Nanobody variants against a DUF2442 domain-containing protein

An arginine on a strand of the target, a DUF2442 domain-containing protein from Pseudomonadota, met the starting nanobody through both a salt bridge and a backbone hydrogen bond. All structures were modelled, and every effect on binding was computed rather than measured.

Target sequence: MRDVIPLPGYRLAVRFHDGTAGTVDMAAMITAPTAGVFARLRDPAEFARVHVLYGVVTWPGEIDLAPDAMHDALAATGEWVLAA

Starting nanobody: EVQLLESGGGEVQPGGSLRLSCAASGFTISNAYMSWYRQAPGKQREWVSTINENGGTQYAESVKGRFTISRDNAKNTLYLQMSSLRAEDTAVYYCAAVEIFYDDDDGHPVDFKRYWGQGTLVTVKP

Here is the predicted structure of the unmutated complex.
């Protein structure tokens, strides 16, 4: 993972070292009653604290996204929509 | 060359108002996500507000109801109208932009660029 940028609507712009890039749409997952630890990210100020830590998309509080699943989805369609 | 140039900062009494401006050159702001961030002395930079390409707006809870983000596409300029200012609003305010570049054939994003202005200081007297 090379870069991550928070976008409005609980979305991320992401770019891998191999040039794979695209968007991650977390809106359904974050707003669902089953969001678990991701519910904290409903606050846009908390969502904006996303960063790359050891190649992984990460938020403070040990919240992260699986880089292999993200890469596969972006490589296939340019988009990863996380289900509720 | 992309430039973001903030202006409108200054000293104000509690309860006062200021309007910040961010003049953009080198890209078209209506095609970008435009944001304001701020950094108080000794603190990390924090997100304040965003206006997306569709005109939708978001605000940090600490400024909601007091600050209004807007843009003038003809002037290629982003604004932050601040009212009911408090001492805790004292900070350097930064304009930020995110441009997304899409593949011509399938429309998927292929690159992203983030730009920052140099900042404008807002001081709210205690």
């Amino acid at each position: 993972m090379r870069d991550v940028i928070p976008l409005p609507g609980y979305r991320l712009a992401v770019r891998f070292h191999d040039g794979t890039a695209g968007t991650v749409d977390m809106a359904a997952m974050i707003t669902a009653p089953t969001a678990g630890v991701f519910a904290r990210l409903r606050d846009p100020a908390e969502f904006a604290r996303v960063h790359v830590l050891y190649g992984v998309v990460t938020w403070p509080g040990e919240i992260d996204l699986a880089p292999d699943a993200m890469h596969d989805a972006l490589a296939a369609t340019g988009e990863w929509v996380l289900a509720a | 060359e992309v430039q973001l140039l903030e202006s409108g900062g200054g000293e104000v009494q509690p309860g006062g108002s200021l309007r910040l401006s961010c003049a953009a050159s080198g890209f078209t702001i209506s095609n970008a996500y435009m944001s304001w961030y701020r950094q108080a002395p000794g603190k990390q930079r924090e997100w304040v507000s965003t206006i997306n390409e569709n005109g939708g707006t978001q605000y940090a809870e600490s400024v909601k109801g007091r600050f209004t983000i807007s843009r003038d596409n003809a002037k290629n300029t982003l604004y932050l109208q601040m009212s009911s200012l408090r001492a805790e609003d004292t900070a350097v305010y930064y304009c930020a932009a995110v441009e997304i570049f899409y593949d011509d054939d399938d429309g998927h994003p292929v690159d992203f660029k983030r730009y920052w202005g140099q900042g404008t200081l807002v001081t709210v007297k205690p």

Numbering is sequential along each chain, not by an antibody scheme. That arginine, target Arg15, paired with binder Asp111 and hydrogen-bonded to the backbone of Phe112, both in CDR3. The same loop covered target Ile5 and Leu7, CDR1 and CDR2 met target Pro8, and framework Trp47 lay against a target helix. Each candidate carried mutations made on the best nanobody so far, called the template.

The first candidate combined Y33I in CDR1 with N52D in CDR2. Both original residues touched target Pro8, and the tyrosine also reached Leu7. The pair was predicted to be advantageous and entered the template. The isoleucine kept only Pro8, which the aspartate merely grazed, so the contacts did not explain the gain.

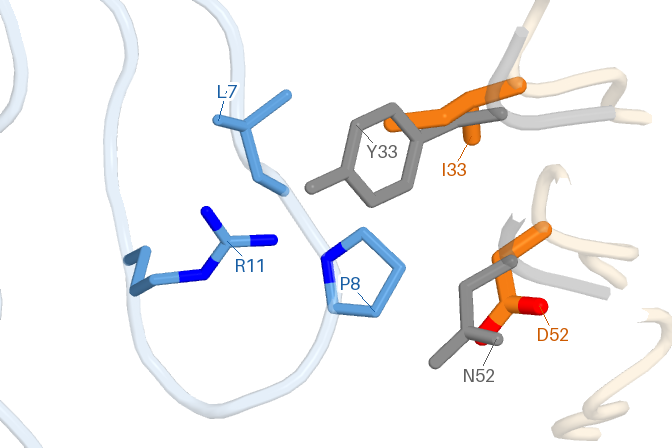
Y33I and N52D are shown with old side chains gray, new ones orange, and target Leu7, Pro8 and Arg11 blue. These views use one predicted model apiece and draw its polar contacts as dashes; only those that persist from model to model count as bonds in the text.

V98L lengthened a CDR3 valine that rested on target Ile5. It underperformed badly in silico, and no reliable pose emerged. The extra bulk may have been hard to fit against the strand.

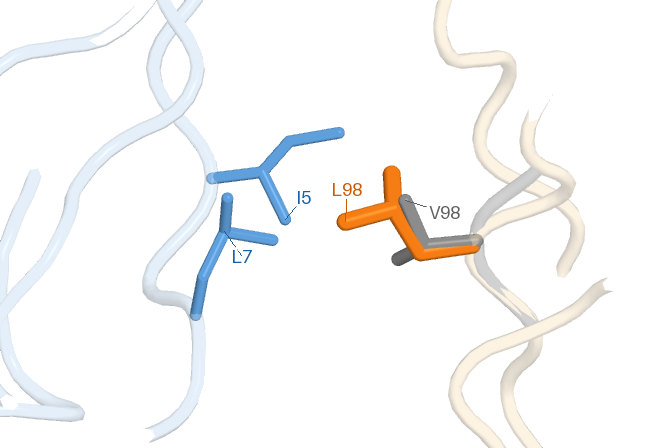
V98L is laid onto the template's pose beside target Ile5 and Leu7.

I100L moved the branch point of a CDR3 side chain lying against target Leu7. This candidate outperformed the template in silico and replaced it. The leucine only brushed target Leu7 and Ala13, so any benefit perhaps came from an easier fit, not tighter packing.

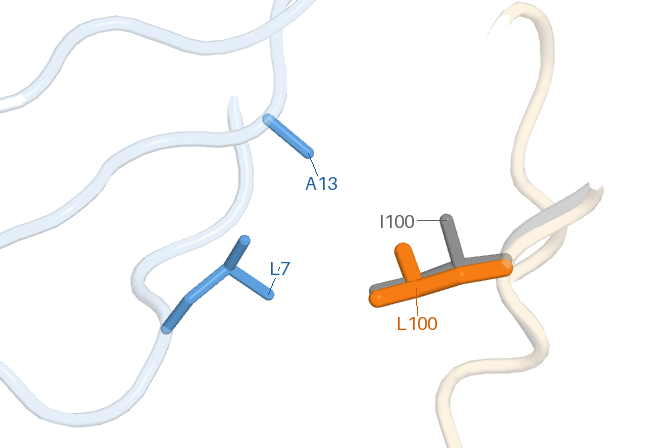
I100L is shown with target Leu7 and Ala13.

Next came I33Y, N54D, H108T and R114Y. In the template, Ile33 touched target Pro8, Asn54 had no steady partner, and Arg114 lay on target Ile5. CDR3's His108 met target Gly78 and Glu79, hydrogen-bonding to the latter. The set was predicted to be severely damaging. Binder Tyr33 added a hydrogen bond to target Arg11, Asp54 stayed free and Tyr114 kept its partner, but the threonine shifted to target Thr77 and binder Phe112 lost target Asp3. No single mutation could be blamed.

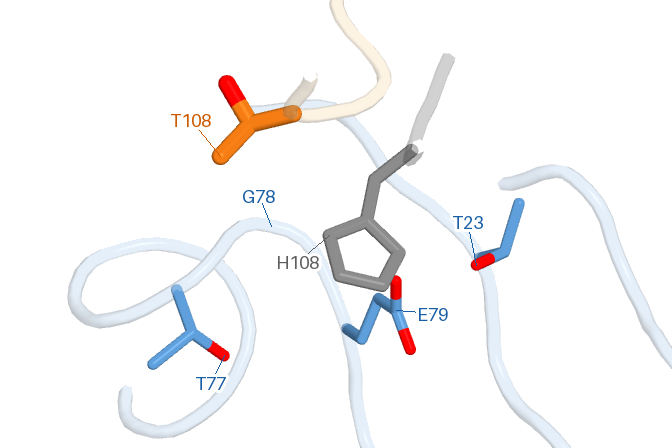
H108T is shown with target Thr77, Gly78 and Glu79.

I33Y was then combined with Q58E, H108S and P109H. The old isoleucine and histidine sat as before, CDR2's Gln58 grazed target Pro8 and Pro44, and CDR3's Pro109 rested on target Thr23. The candidate underperformed in silico. The tyrosine and glutamate hydrogen-bonded to target Arg11 and the Gly9 backbone, respectively, but the serine moved to target Thr77 and the new histidine found no steady partner. The CDR3 losses plausibly outweighed the gains.

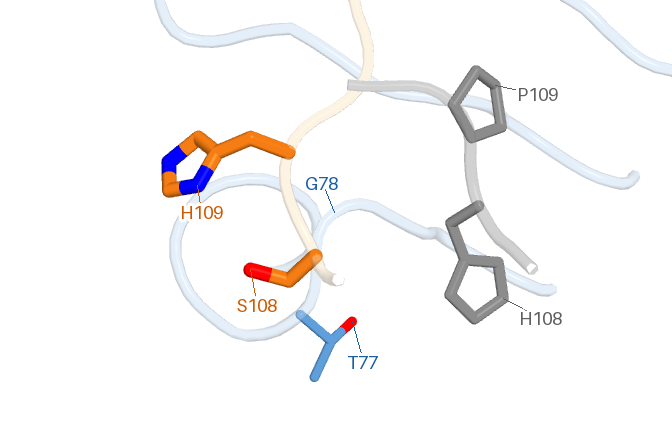
H108S and P109H are shown near target Thr77 and Gly78, with the template overlaid.

H108T and R114H together altered the histidine at target Gly78 and Glu79 and the arginine on target Ile5. They were predicted to be tolerated, with no clear gain, and the template stayed. The threonine met target Thr77 and the new histidine kept Ile5, while binder Val98 slid from target Ile5 to Leu7. The hydrogen bond to Glu79 therefore seemed dispensable.

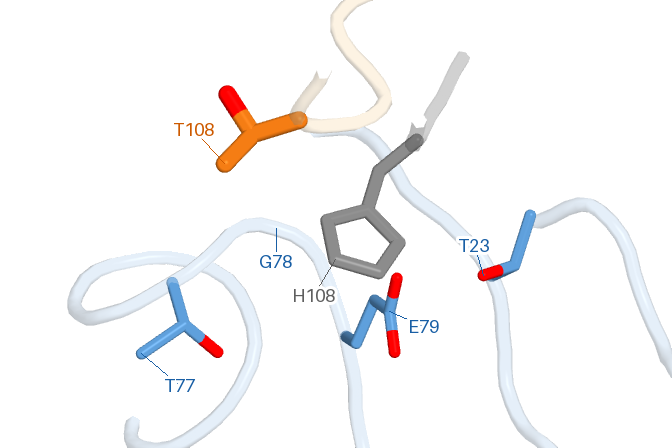
H108T is shown among target Thr23, Thr77, Gly78 and Glu79.

H108Y and F112T changed that same histidine and the phenylalanine that spanned target Asp3, Ile5, Ala13, Val14 and Arg15. The candidate underperformed by a wide margin in silico. The nanobody docked differently, with the tyrosine on target Ile5 and the threonine hydrogen-bonded to target Arg49. A small polar side chain probably could not replace a ring bridging two strands.

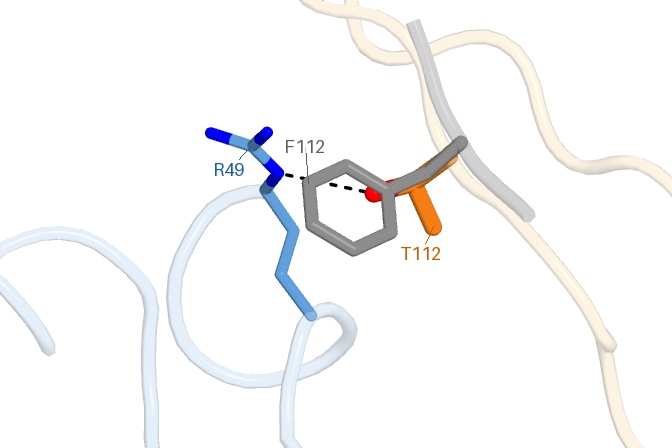
F112T is shown near target Arg49, with the template overlaid.

Another candidate carried I33Y, V98L, F112Y and R114S, replacing one residue on target Pro8 and three that shared target Ile5. It was predicted to be damaging. In an altered pose, binder Tyr33 held target Pro8, Leu98 met target Leu7 and Pro8, Tyr112 met target Ile5 and Pro6, and Ser114 lacked steady contact. Remodelling the cluster around Ile5 likely displaced the loop.

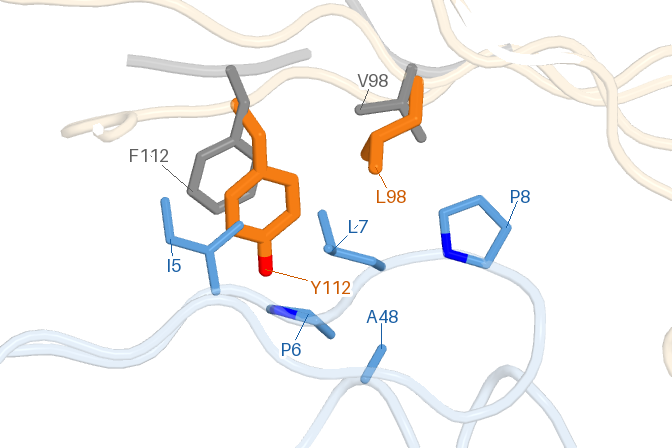
F112Y and V98L are shown along target Ile5 to Pro8, with the template overlaid.

I33M, L100W, D106H and F112L followed. The old residues had, in order, touched target Pro8, brushed Leu7 and Ala13, grazed Thr77, and covered the strands around Ala13. The combination was predicted to be highly damaging and gave no dependable pose. Crowding by tryptophan and loss of the phenyl ring were both possible causes.

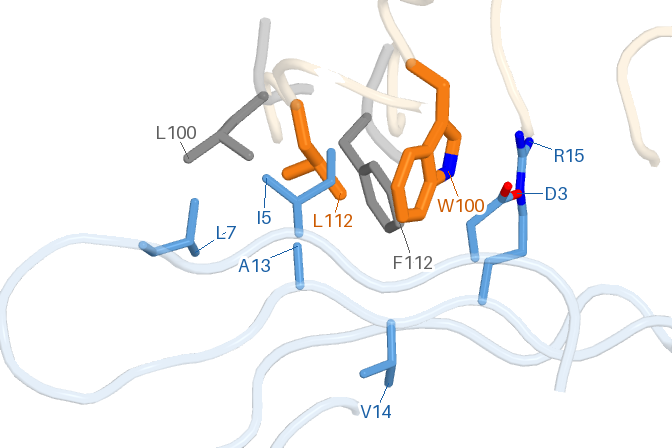
F112L and L100W are shown with target Ile5, Leu7, Ala13 and Arg15.

Q58E and R114K replaced the glutamine skimming target Pro8 and Pro44 and the arginine on target Ile5. The pair strongly underperformed in silico. The lysine kept Ile5 and the glutamate added only a faint touch on target Gly9, leaving the drop unexplained.

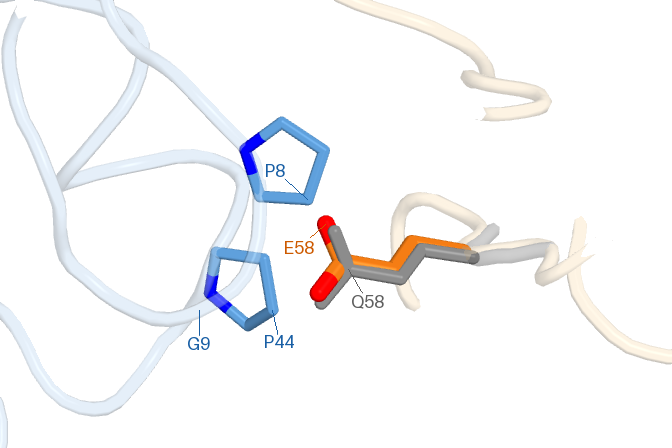
Q58E is shown with target Pro8, Gly9 and Pro44.

V98E, D106N, D111W and F112Y all fell in CDR3, at residues that respectively met target Ile5, grazed Thr77, paired with Arg15 and spanned the strands. They were predicted to be severely damaging, and the nanobody could not be placed with confidence. Removing the salt bridge and putting a charge beside the hydrophobic Ile5 may both have contributed.

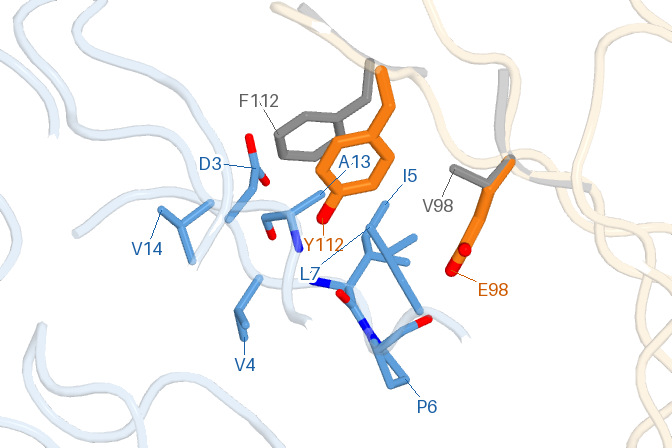
F112Y and V98E are laid onto the template's pose near target Asp3, Ile5 and Ala13.

I33Y was next joined by T50Q, Q58P and K113E. The isoleucine had rested on target Pro8, which the threonine and glutamine only brushed, and the lysine had no steady partner. This candidate outperformed the template in silico, and all four mutations were carried forward. The tyrosine covered target Leu7 and Pro8 and hydrogen-bonded to Arg11, which also gained a salt bridge from binder Glu53. Binder Glu113 lightly touched target Ile5 and Arg15, Gln50 still grazed target Pro8, and Pro58 made no lasting contact. Better polar pairing with the two arginines may have outweighed a lost hydrogen bond to target Glu79, though no mutation was isolated.

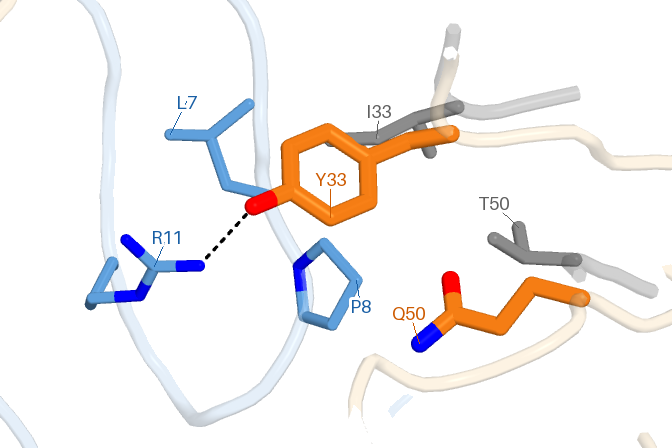
I33Y and T50Q are shown with target Leu7, Pro8 and Arg11.

D52E and L100F enlarged residues that now sat against target Pro8 and Leu7, respectively. The pair was predicted to be very damaging. The glutamate only skimmed target Pro8 and Gly9, while the new ring reached Leu7, Ala13 and Thr23. Binder Pro109 lost target Thr23 and binder Phe112 lost target Asp3, suggesting that the ring had pushed its neighbours aside.

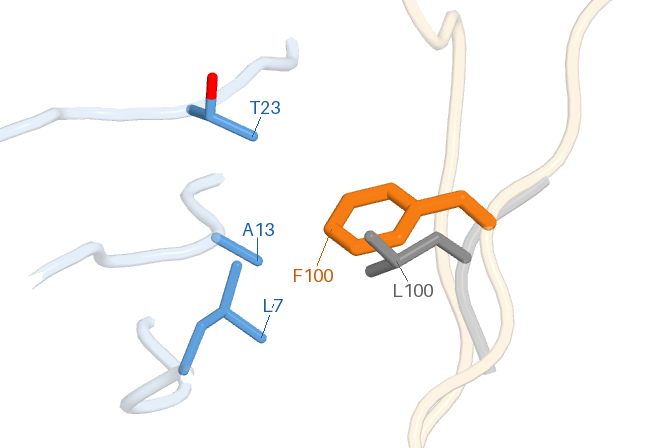
L100F is shown with target Leu7, Ala13 and Thr23.

Q50V replaced the CDR2 glutamine at the edge of target Pro8. It was predicted to be tolerated but neutral, and was not kept. The valine sat more firmly on Pro8, a contact that apparently mattered little.

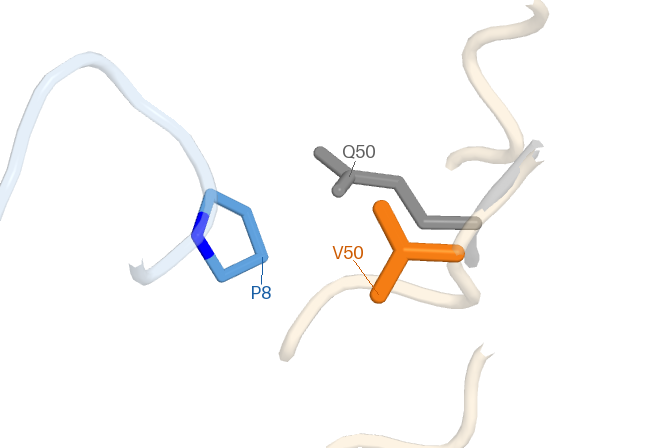
Q50V is shown with target Pro8.

H108N, F112W, E113V and R114I changed the histidine on target Gly78 and Glu79, the phenylalanine across the strands, the glutamate near target Arg15 and the arginine on target Ile5. The candidate underperformed drastically in silico and yielded no trustworthy pose. Tryptophan may have been too large for the phenylalanine's site, although the other mutations could share responsibility.

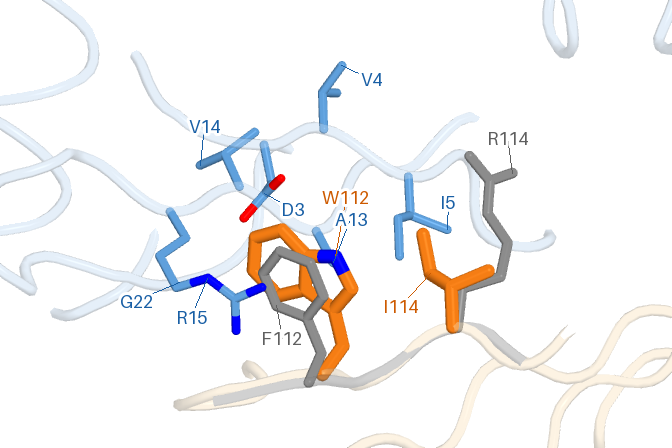
F112W and R114I are laid onto the template's pose near target Ile5, Ala13 and Arg15.

P109S and R114F altered the contacts with target Thr23 and Ile5, respectively. They were predicted to be damaging. The new ring kept Ile5, but the serine let go of Thr23, and binder His108 and Phe112 lost target Gly78 and Asp3. The rigid proline may have helped hold CDR3 in shape.

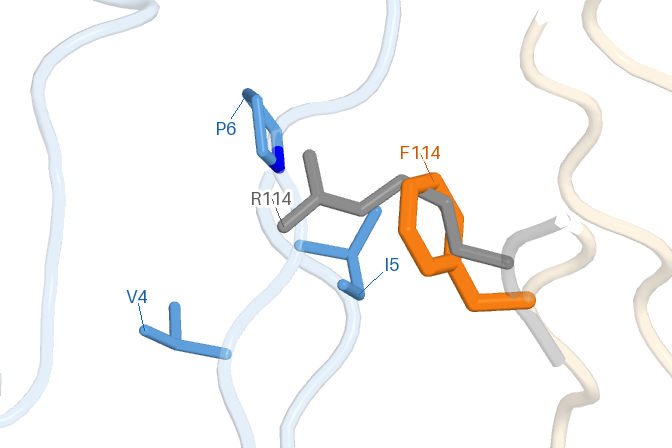
R114F is shown with target Val4, Ile5 and Pro6.

D52Y and H108S replaced the aspartate on target Pro8 and the histidine on target Gly78 and Glu79. In silico, the pair underperformed heavily. The tyrosine retained Pro8, whereas the serine only grazed target Thr77. Lost packing at that end of the site, or added bulk in CDR2, might have accounted for this.

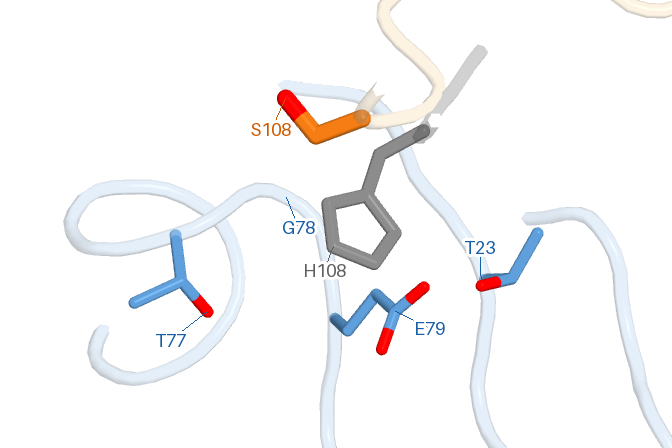
H108S is shown with target Thr77, Gly78 and Glu79.

The best design overall carried N52D, I100L, T50Q, Q58P and K113E, with Tyr33 restored. It far outperformed the start in silico, and its interface was confidently predicted.

Final nanobody: EVQLLESGGGEVQPGGSLRLSCAASGFTISNAYMSWYRQAPGKQREWVSQIDENGGTPYAESVKGRFTISRDNAKNTLYLQMSSLRAEDTAVYYCAAVELFYDDDDGHPVDFERYWGQGTLVTVKP

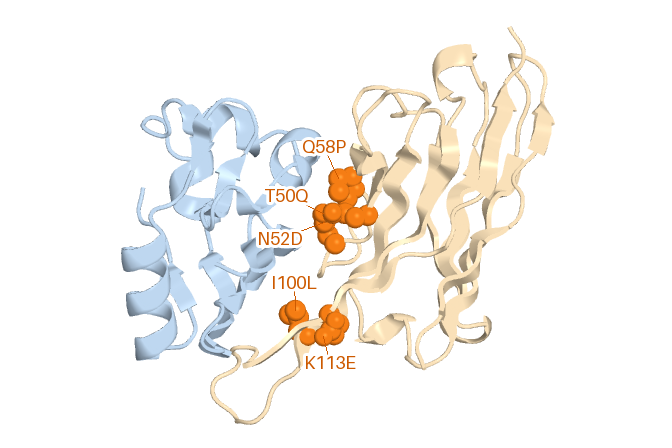
The final complex is shown with the target pale blue, the binder pale orange, and side chains that differ from the start as orange spheres.

The predictions favored a binder with Phe112 across the target strands from Asp3 to Arg15, and an acidic Asp111 paired with that arginine. They favored modest aliphatic side chains nearby, binder Val98 on target Ile5 and binder Leu100 on target Leu7, with binder Pro109 on target Thr23. Around this core, binder Tyr33 and Asp52 covered target Pro8, binder Tyr33 and Glu53 engaged target Arg11, and the aromatic framework Trp47 lay on target Pro44, Ala45 and Ala48. Binder position 50 accepted valine, and His108 and Arg114 tolerated a joint change to threonine and histidine. The predictions disfavored extra bulk at binder position 98. They also disfavored every candidate that enlarged binder residue 52 or 100 or replaced Pro109 or Phe112, although those mutations always came with others.